The target is a VRR-NUC domain-containing protein.

Target sequence: MRHLEDNLQKSIIKYWDLKYPKWKKRLACVPNGGKRNAIEAAKFKQMGVRAGFPDLILLIPNKFYPFCGIELKIKTGRQSEHQKEYQKEFESIGAKYVVVRSLDEFIKVVNDYLKYV

Starting minibinder sequence: DFFTALFDLFEEYIEDEEQAQKLAQTFMTFVFEFAKGNKDKLKELAKKLKKLTKNPKLKKFIDKLAKYLIEALENGGGPKDLKKAIEKVFKR

Folding the sequences together gives this model.
Amino acid sequence: MRHLEDNLQKSIIKYWDLKYPKWKKRLACVPNGGKRNAIEAAKFKQMGVRAGFPDLILLIPNKFYPFCGIELKIKTGRQSEHQKEYQKEFESIGAKYVVVRSLDEFIKVVNDYLKYV
Amino acid sequence: DFFTALFDLFEEYIEDEEQAQKLAQTFMTFVFEFAKGNKDKLKELAKKLKKLTKNPKLKKFIDKLAKYLIEALENGGGPKDLKKAIEKVFKR
Repeated sequence: MRHLEDNLQKSIIKYWDLKYPKWKKRLACVPNGGKRNAIEAAKFKQMGVRAGFPDLILLIPNKFYPFCGIELKIKTGRQSEHQKEYQKEFESIGAKYVVVRSLDEFIKVVNDYLKYV
Repeated sequence: DFFTALFDLFEEYIEDEEQAQKLAQTFMTFVFEFAKGNKDKLKELAKKLKKLTKNPKLKKFIDKLAKYLIEALENGGGPKDLKKAIEKVFKR
């Protein structure tokens, strides 16, 4: 079961909503996997979103990047091949892509990113 | 900033979280297909983006952006032109 990644995402969203309430919708969420997410995966395929899309997208541009994709992993998790493909796509257009494994890492990444807004 | 203004337009029309997710994801796919040079995919995704909003201002912006990016690809442009294209469309 992937409870740890879901808990990490919930913590990140709670932190973001409290810290940056006026930017609440600028941290866009992609539904994560589970048995019931097969229906959601089919809907995303219809919209052209392939498997491996980042868990979160920060829709705030800064001096260097138009937006930032954020992939969530627990300590032992690794990127899938589809996730590595999305990382290459983000970077090919000059967007930022990060892998975050804790709330503390998210806070550091976002603080660094927002310094250049 | 043009990306800020664009994302503000997305926010204006987000009635629920599902619509917000669909709009953001479809827009990102649109940008990625531009980076790959896929003109037919851009046309298809622009139609999908317009269906995700009722705001005529955002629909018009999507049409202008798609038209400009397709022209850029036809003239040998590439991923480096995304920021320029958005700036030109936004200033008009």

Every structure and binding outcome described here is a computed prediction, not a measurement.

The first candidate combines A24G and F32M, and it is a poorer predicted binder than the starting design, which remains the running best. In the binder's helix 2, Ala24 grazes the target's Ala28 and Leu59, while Phe32 rests against the target's Tyr86, Glu89, Phe90 and Ile93. The model cannot place the altered binder reliably, so there are no new contacts to read. Glycine may loosen the helix, or the aromatic ring may be missed.

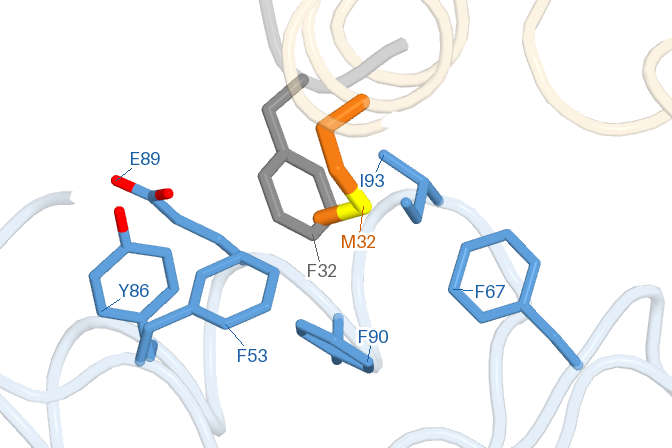
F32M is shown with the old side chain in gray, the new one in orange, and target residues including Tyr86, Phe90 and Ile93 in blue. Throughout, dashed lines are the polar contacts of just the one model drawn; the description keeps to bonds found in a majority of the models.

With E33M, predicted binding is weaker. Glu33, on the binder's helix 2, only brushes the target's Arg50, and the methionine version has no dependable bound arrangement. So light a contact explains little, although removing a negative charge near an arginine could cost some longer-range attraction.

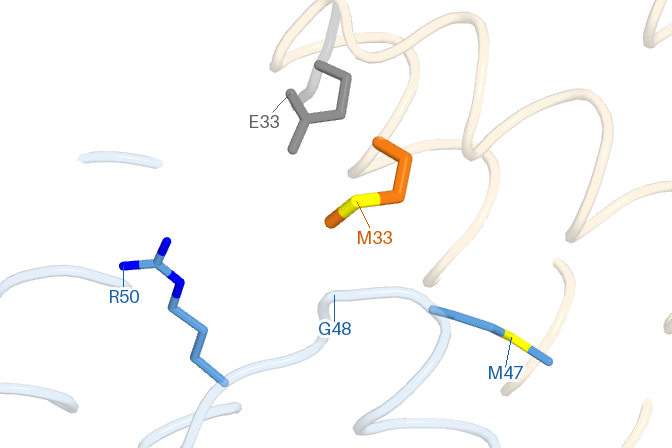
E33M is shown beside the target's Met47, Gly48 and Arg50.

The F32K candidate is predicted to bind worse. It replaces the binder's ring against the target's Tyr86, Phe90 and Ile93 with a flexible, charged chain, and its placement becomes uncertain. Lysine could in principle pair with the target's Glu89, but that apparently does not make up for losing a broad nonpolar face.

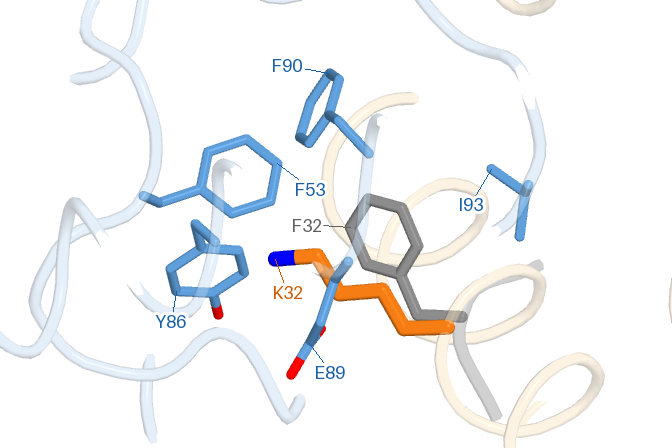
F32K is overlaid on the earlier design's pose, near the target's Tyr86, Glu89, Phe90 and Ile93.

When A24I, F32Y and K36Q are made together, computed binding goes down. These helix 2 changes add bulk near the target's Ala28 and Leu59, put a hydroxyl on the binder's ring at 32, and remove the charge of its Lys36. That lysine forms a salt bridge with the target's Glu89 but also lies near the target's positive Arg50. No trustworthy complex emerges, and the effects cannot be separated.

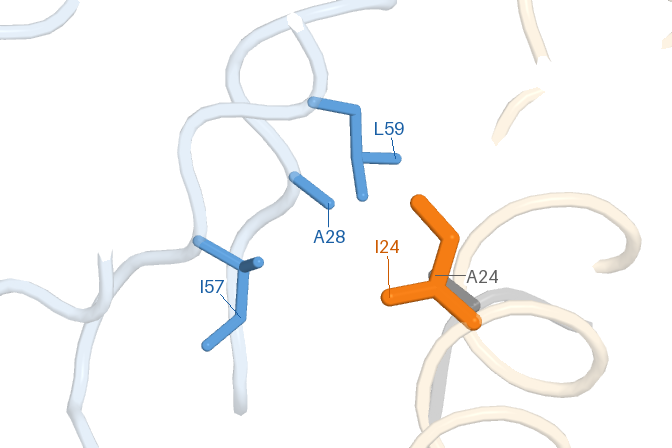
A24I is overlaid on the earlier design's pose, with the target's Ala28, Ile57 and Leu59.

F7E makes the design less likely to bind, by the model. Phe7 extends from the binder's helix 1 onto the target's Leu59, Pro61 and Phe67, and with glutamate there the binder finds no convincing position. These nonpolar side chains offer nothing to stabilize a carboxylate, so burying one is probably costly.

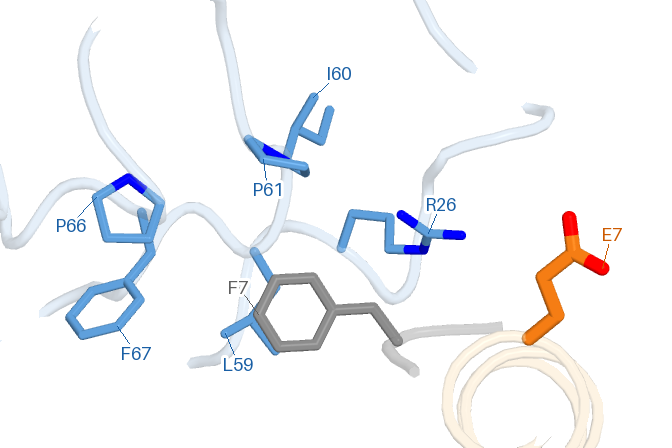
F7E is superimposed on the earlier design's pose, among target residues including Leu59, Pro61 and Phe67.

F32Y, now on its own, gives a poorer predicted binder. Tyrosine keeps the ring that meets the target's Tyr86, Phe90 and Ile93 and adds only a hydroxyl, yet the model no longer settles on a complex. Being aromatic is evidently not enough: the site may lack room for the hydroxyl or a partner to hydrogen-bond with it.

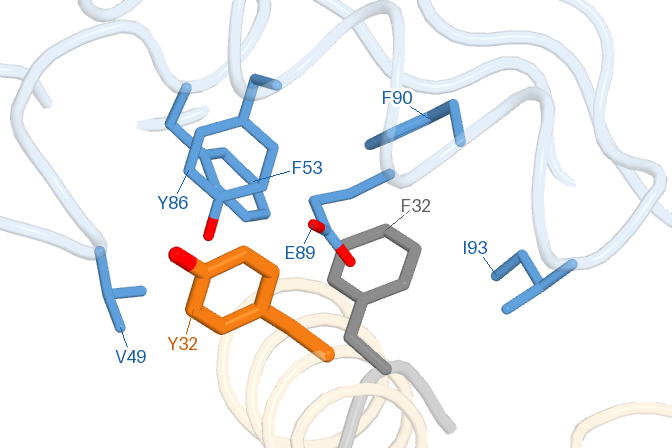
F32Y is shown with target residues including Tyr86, Glu89, Phe90 and Ile93.

The next candidate carries I14F, E17L and A35I, and its predicted binding is weaker. In the running best, the loop residue Ile14 hydrogen-bonds through its backbone to the target's Lys25. On the binder's helix 2, Glu17 has no consistent partner and Ala35 just reaches the target's Ile93. None of these side chains is firmly packed against the target to begin with, and the candidate's uncertain placement leaves the cause open.

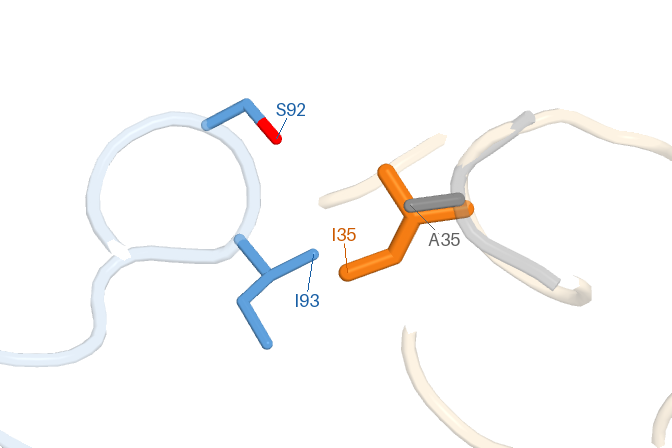
A35I is overlaid on the earlier design's pose, beside the target's Ser92 and Ile93.

Pairing T26S with F32N sends computed binding down. The binder's Thr26, on helix 2, lightly touches the target's Met47, and serine trims a methyl group from it. Asparagine leaves a small polar amide where the binder's Phe32 covered a largely nonpolar patch. No reliable complex results. The other changes at 32 make F32N the likelier cause, though this pair does not prove it.

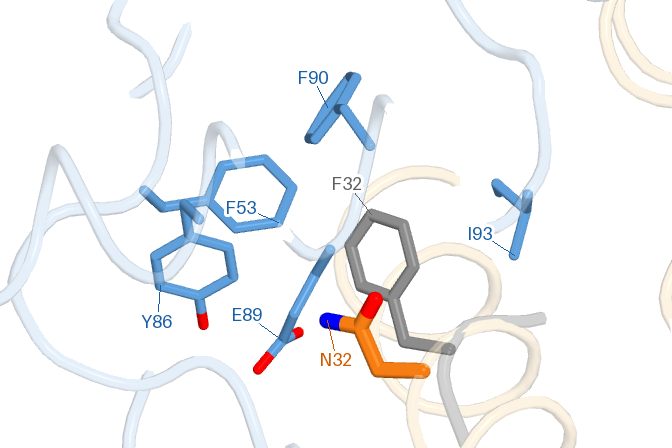
F32N is superimposed on the earlier design's pose, near the target's Tyr86, Glu89, Phe90 and Ile93.

A35I alone is predicted to bind worse. The binder's Ala35 makes only glancing contact with the target's Ile93, and enlarging it leaves the model unsure where the binder sits. A branched side chain may crowd this spot, and isoleucine is also less suited to a helix than alanine. A light contact need not mean there is space to fill.

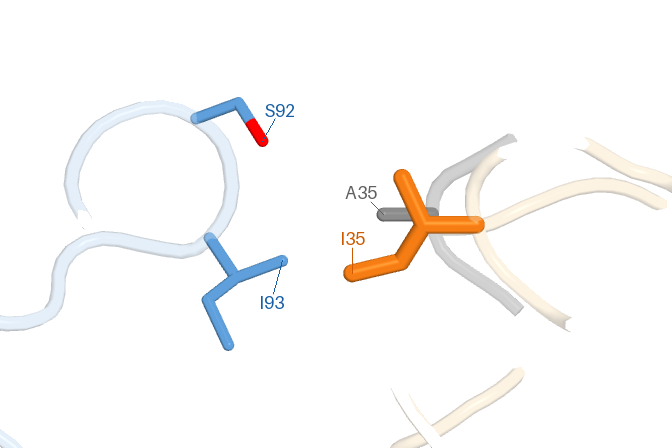
A35I is shown next to the target's Ser92 and Ile93.

A candidate with F3S, T4A and L45F is less likely to bind, by the model. On the binder's helix 1, Phe3 lies against the target's Pro61 and Pro66, and Thr4 skims the target's Arg26 and Pro61. Leu45, on the binder's helix 3, brushes the target's Met47. The new contacts cannot be read with confidence. Aromatic rings pack well on prolines, so losing Phe3 is a plausible cause, but it is not isolated here.

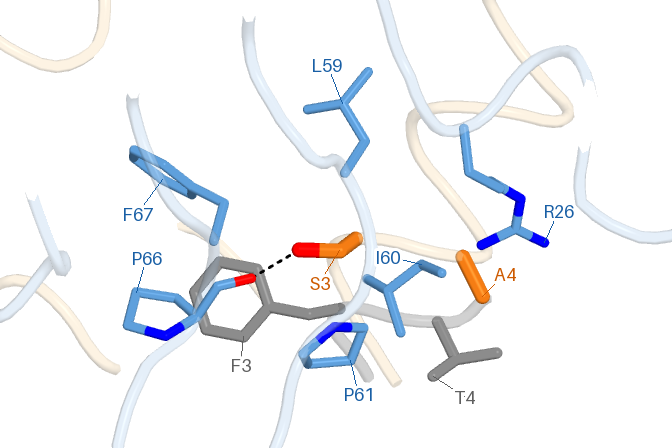
F3S and T4A are shown with target residues including Arg26, Pro61 and Pro66.

K22M yields a better predicted binder, which replaces the starting design as the running best. Lys22, on the binder's helix 2, leans on the target's Met47, whereas methionine settles against the target's Lys43 and Phe44. An uncharged, flexible chain probably suits both the phenyl ring and the hydrocarbon stem of that lysine. Elsewhere, the binder's Leu52 now meets the target's Met47, its Thr29 eases off the target's Gly48, and its Glu18 comes close to the like charge of the target's Glu40.

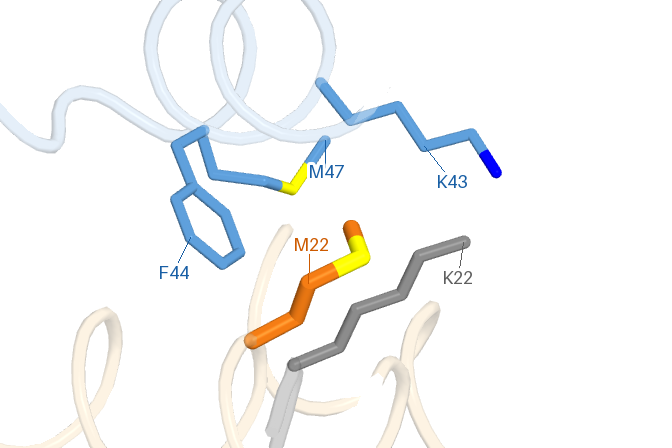
K22M is shown with the target's Lys43, Phe44 and Met47.

Adding K48N to this running best makes predicted binding much weaker. Lys48 reaches from the binder's helix 3 to hydrogen-bond with the backbone of the target's Gln46, and it also lies along the target's Met47. With asparagine, no clear binding mode remains. The shorter side chain probably supplies neither the reach for that bond nor the nonpolar stem for packing.

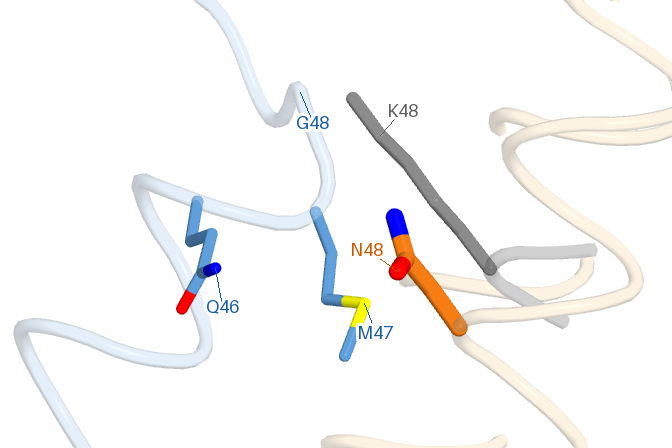
K48N is shown beside the target's Gln46, Met47 and Gly48.

The F7Y candidate is predicted to bind far worse. The binder's Phe7 sits against the target's Leu59, Pro61 and Phe67, and the tyrosine version cannot be positioned with any certainty. Together with F7E, this suggests a site that tolerates polar groups poorly, even a hydroxyl on an otherwise identical ring.

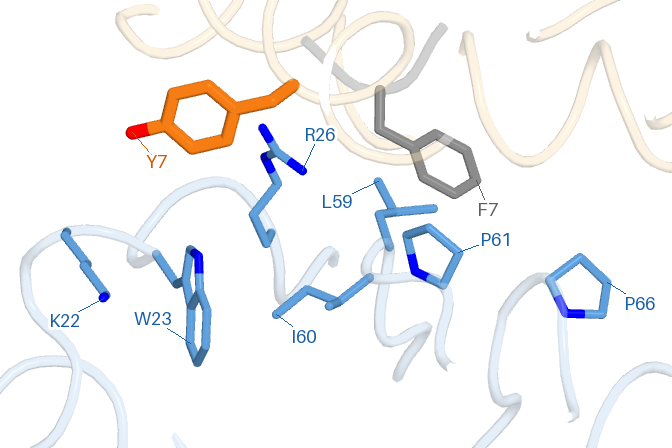
F7Y is overlaid on the earlier design's pose, with target residues including Arg26, Leu59 and Pro61.

With Q25W, computed binding goes down. Gln25, on the binder's helix 2, contacts the target's Phe44, Val49 and Phe53. Tryptophan keeps these and also reaches the target's Cys29, Val30 and Ile57. However, the binder's Gln21 loses its packing against the target's Cys29, and its Met28 loses the target's Phe53. The large ring seems to gain its contacts at its neighbours' expense.

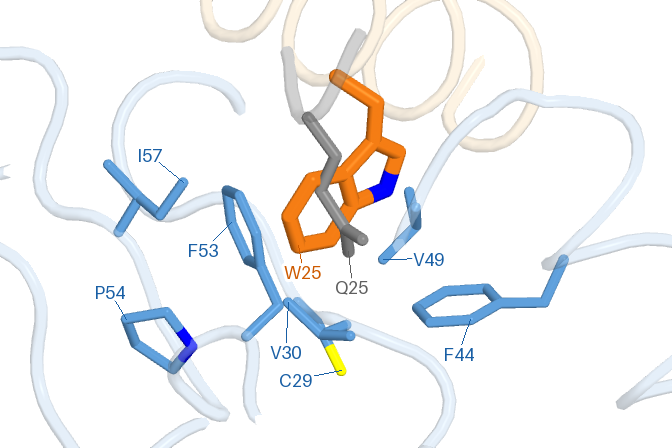
Q25W is shown among target residues including Cys29, Val30, Phe44, Val49 and Phe53.

Q25I leaves predicted binding about the same, so the running best keeps Gln25. Isoleucine holds on to the target's Phe44 and Phe53 but not Val49. The binder's Gln21 loses both its hydrogen bond and its packing with the target's Cys29, and its Met28 leaves the target's Phe53, while its Glu17 picks up the target's Lys25. Any benefit from a more nonpolar side chain may be cancelled by these losses.

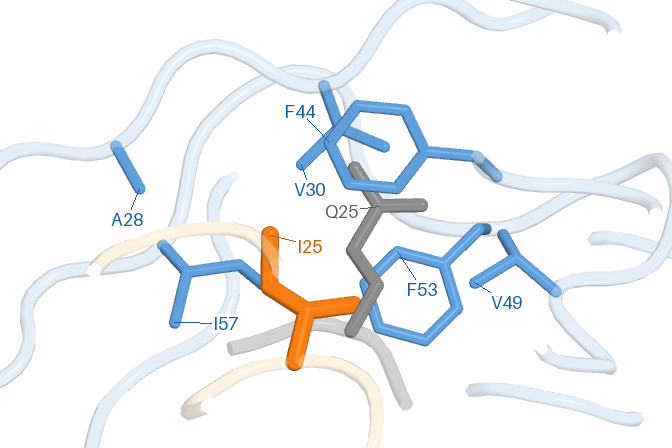
Q25I is shown with target residues including Phe44, Val49 and Phe53.

Together, F7W, Q21M and K83Y make a poorer predicted binder. The binder's Trp7 retains the target's Leu59 but gives up Pro61 and Phe67. Its Met21, on helix 2, keeps the target's Cys29 and Val30 and adds Ala28, but lacks glutamine's hydrogen bond to the Cys29 backbone. On the binder's helix 5, Tyr83 grazes the target's Ile93, where lysine had no lasting contact. A worse fit at 7 is a reasonable guess, though no single change can be blamed.

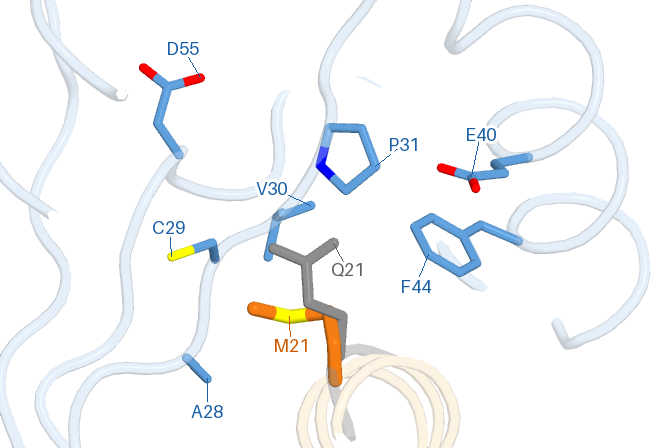
Q21M is shown near target residues including Ala28, Cys29 and Val30.

Computed binding is essentially unchanged by L45F, which is not carried forward. The binder's Leu45 only skims the target's Met47, and phenylalanine rests on the target's Gly48 instead, apparently to little effect. This hints that the earlier loss with F3S, T4A and L45F came from helix 1, although the running best has changed since then.

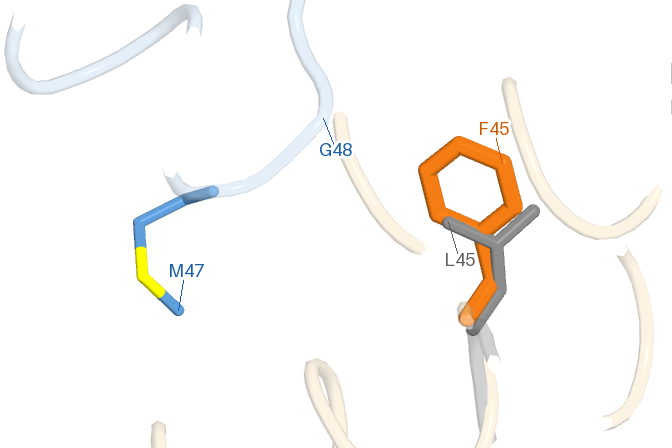
L45F is shown beside the target's Met47 and Gly48.

The candidate with F3W, T26V and V31L is predicted to bind far better and becomes the running best. Each binder position keeps its partners: Trp3 lies on the target's Pro61, Pro66 and Phe67, Val26 on the target's Met47, and Leu31, in helix 2, on the target's Ile93. The contacts alone therefore do not explain the gain. A broader ring, a methyl in place of a hydroxyl and a longer aliphatic chain may each cover nonpolar surface better, but the credit belongs to the set.

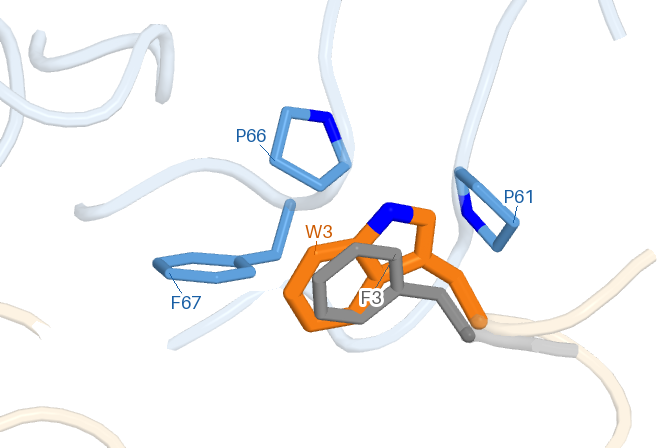
F3W is shown against the target's Pro61, Pro66 and Phe67.

With Q25A and T29E, predicted binding is stronger, and both changes are kept. The binder's Ala25 still meets the target's Phe44, Val49 and Phe53 despite its small size. A turn along helix 2, Thr29 only brushed the target's Gly48, Val49 and Phe53. Glu29 packs against the target's Val49, Phe53 and Tyr86, hydrogen-bonds to Tyr86 and the Arg50 backbone, and forms a salt bridge with Arg50, although the target's negative Glu89 is close. The binder's Leu31 also gains the target's Phe67, while its Gln21 loses the hydrogen bond to the target's Cys29. The new polar network is an appealing explanation, but neither change is tested alone.

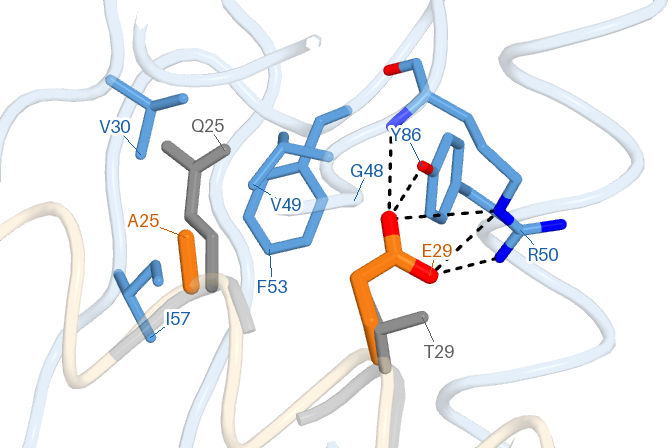
Q25A and T29E are shown with target residues including Val49, Arg50, Phe53 and Tyr86.

This candidate is the overall best, and it is a far better predicted binder than the starting design. It carries F3W, K22M, Q25A, T26V, T29E and V31L, and its interface is modelled with confidence.

Final sequence: DFWTALFDLFEEYIEDEEQAQMLAAVFMEFLFEFAKGNKDKLKELAKKLKKLTKNPKLKKFIDKLAKYLIEALENGGGPKDLKKAIEKVFKR

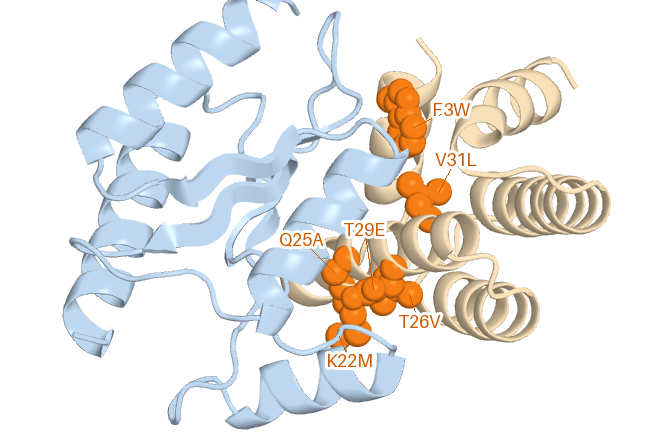
The whole final complex is shown with the target in pale blue, the binder in pale orange, and the side chains that differ from the start as orange spheres.

Against this target, the predictions favor a largely nonpolar face built from the binder's helices 1 and 2. Binder positions 3 and 7 carry aromatic rings over the target's Leu59, Pro61, Pro66 and Phe67, with tryptophan at 3 in the best design and phenylalanine preferred at 7. Phenylalanine is also favored at 32, against the target's Tyr86, Phe90 and Ile93, and methionine at 22, beside the target's Lys43 and Phe44. The binder's Val26 and Leu31 extend this face and a small side chain suffices at 25, though the evidence for these, as for Trp3, comes from combined changes.

The favored polar residues have specific partners. The binder's Lys48 reaches the backbone of the target's Gln46, and its Glu29 engages the target's Arg50 and Tyr86. Its Asp8 and Glu11 form salt bridges with the target's Arg26, but are never varied.

The predictions argue against charged or polar groups at binder positions 7 and 32, even a tyrosine hydroxyl. They also disfavor tryptophan at 25, isoleucine at 35, methionine in place of Glu33, and shortening Lys48 to asparagine.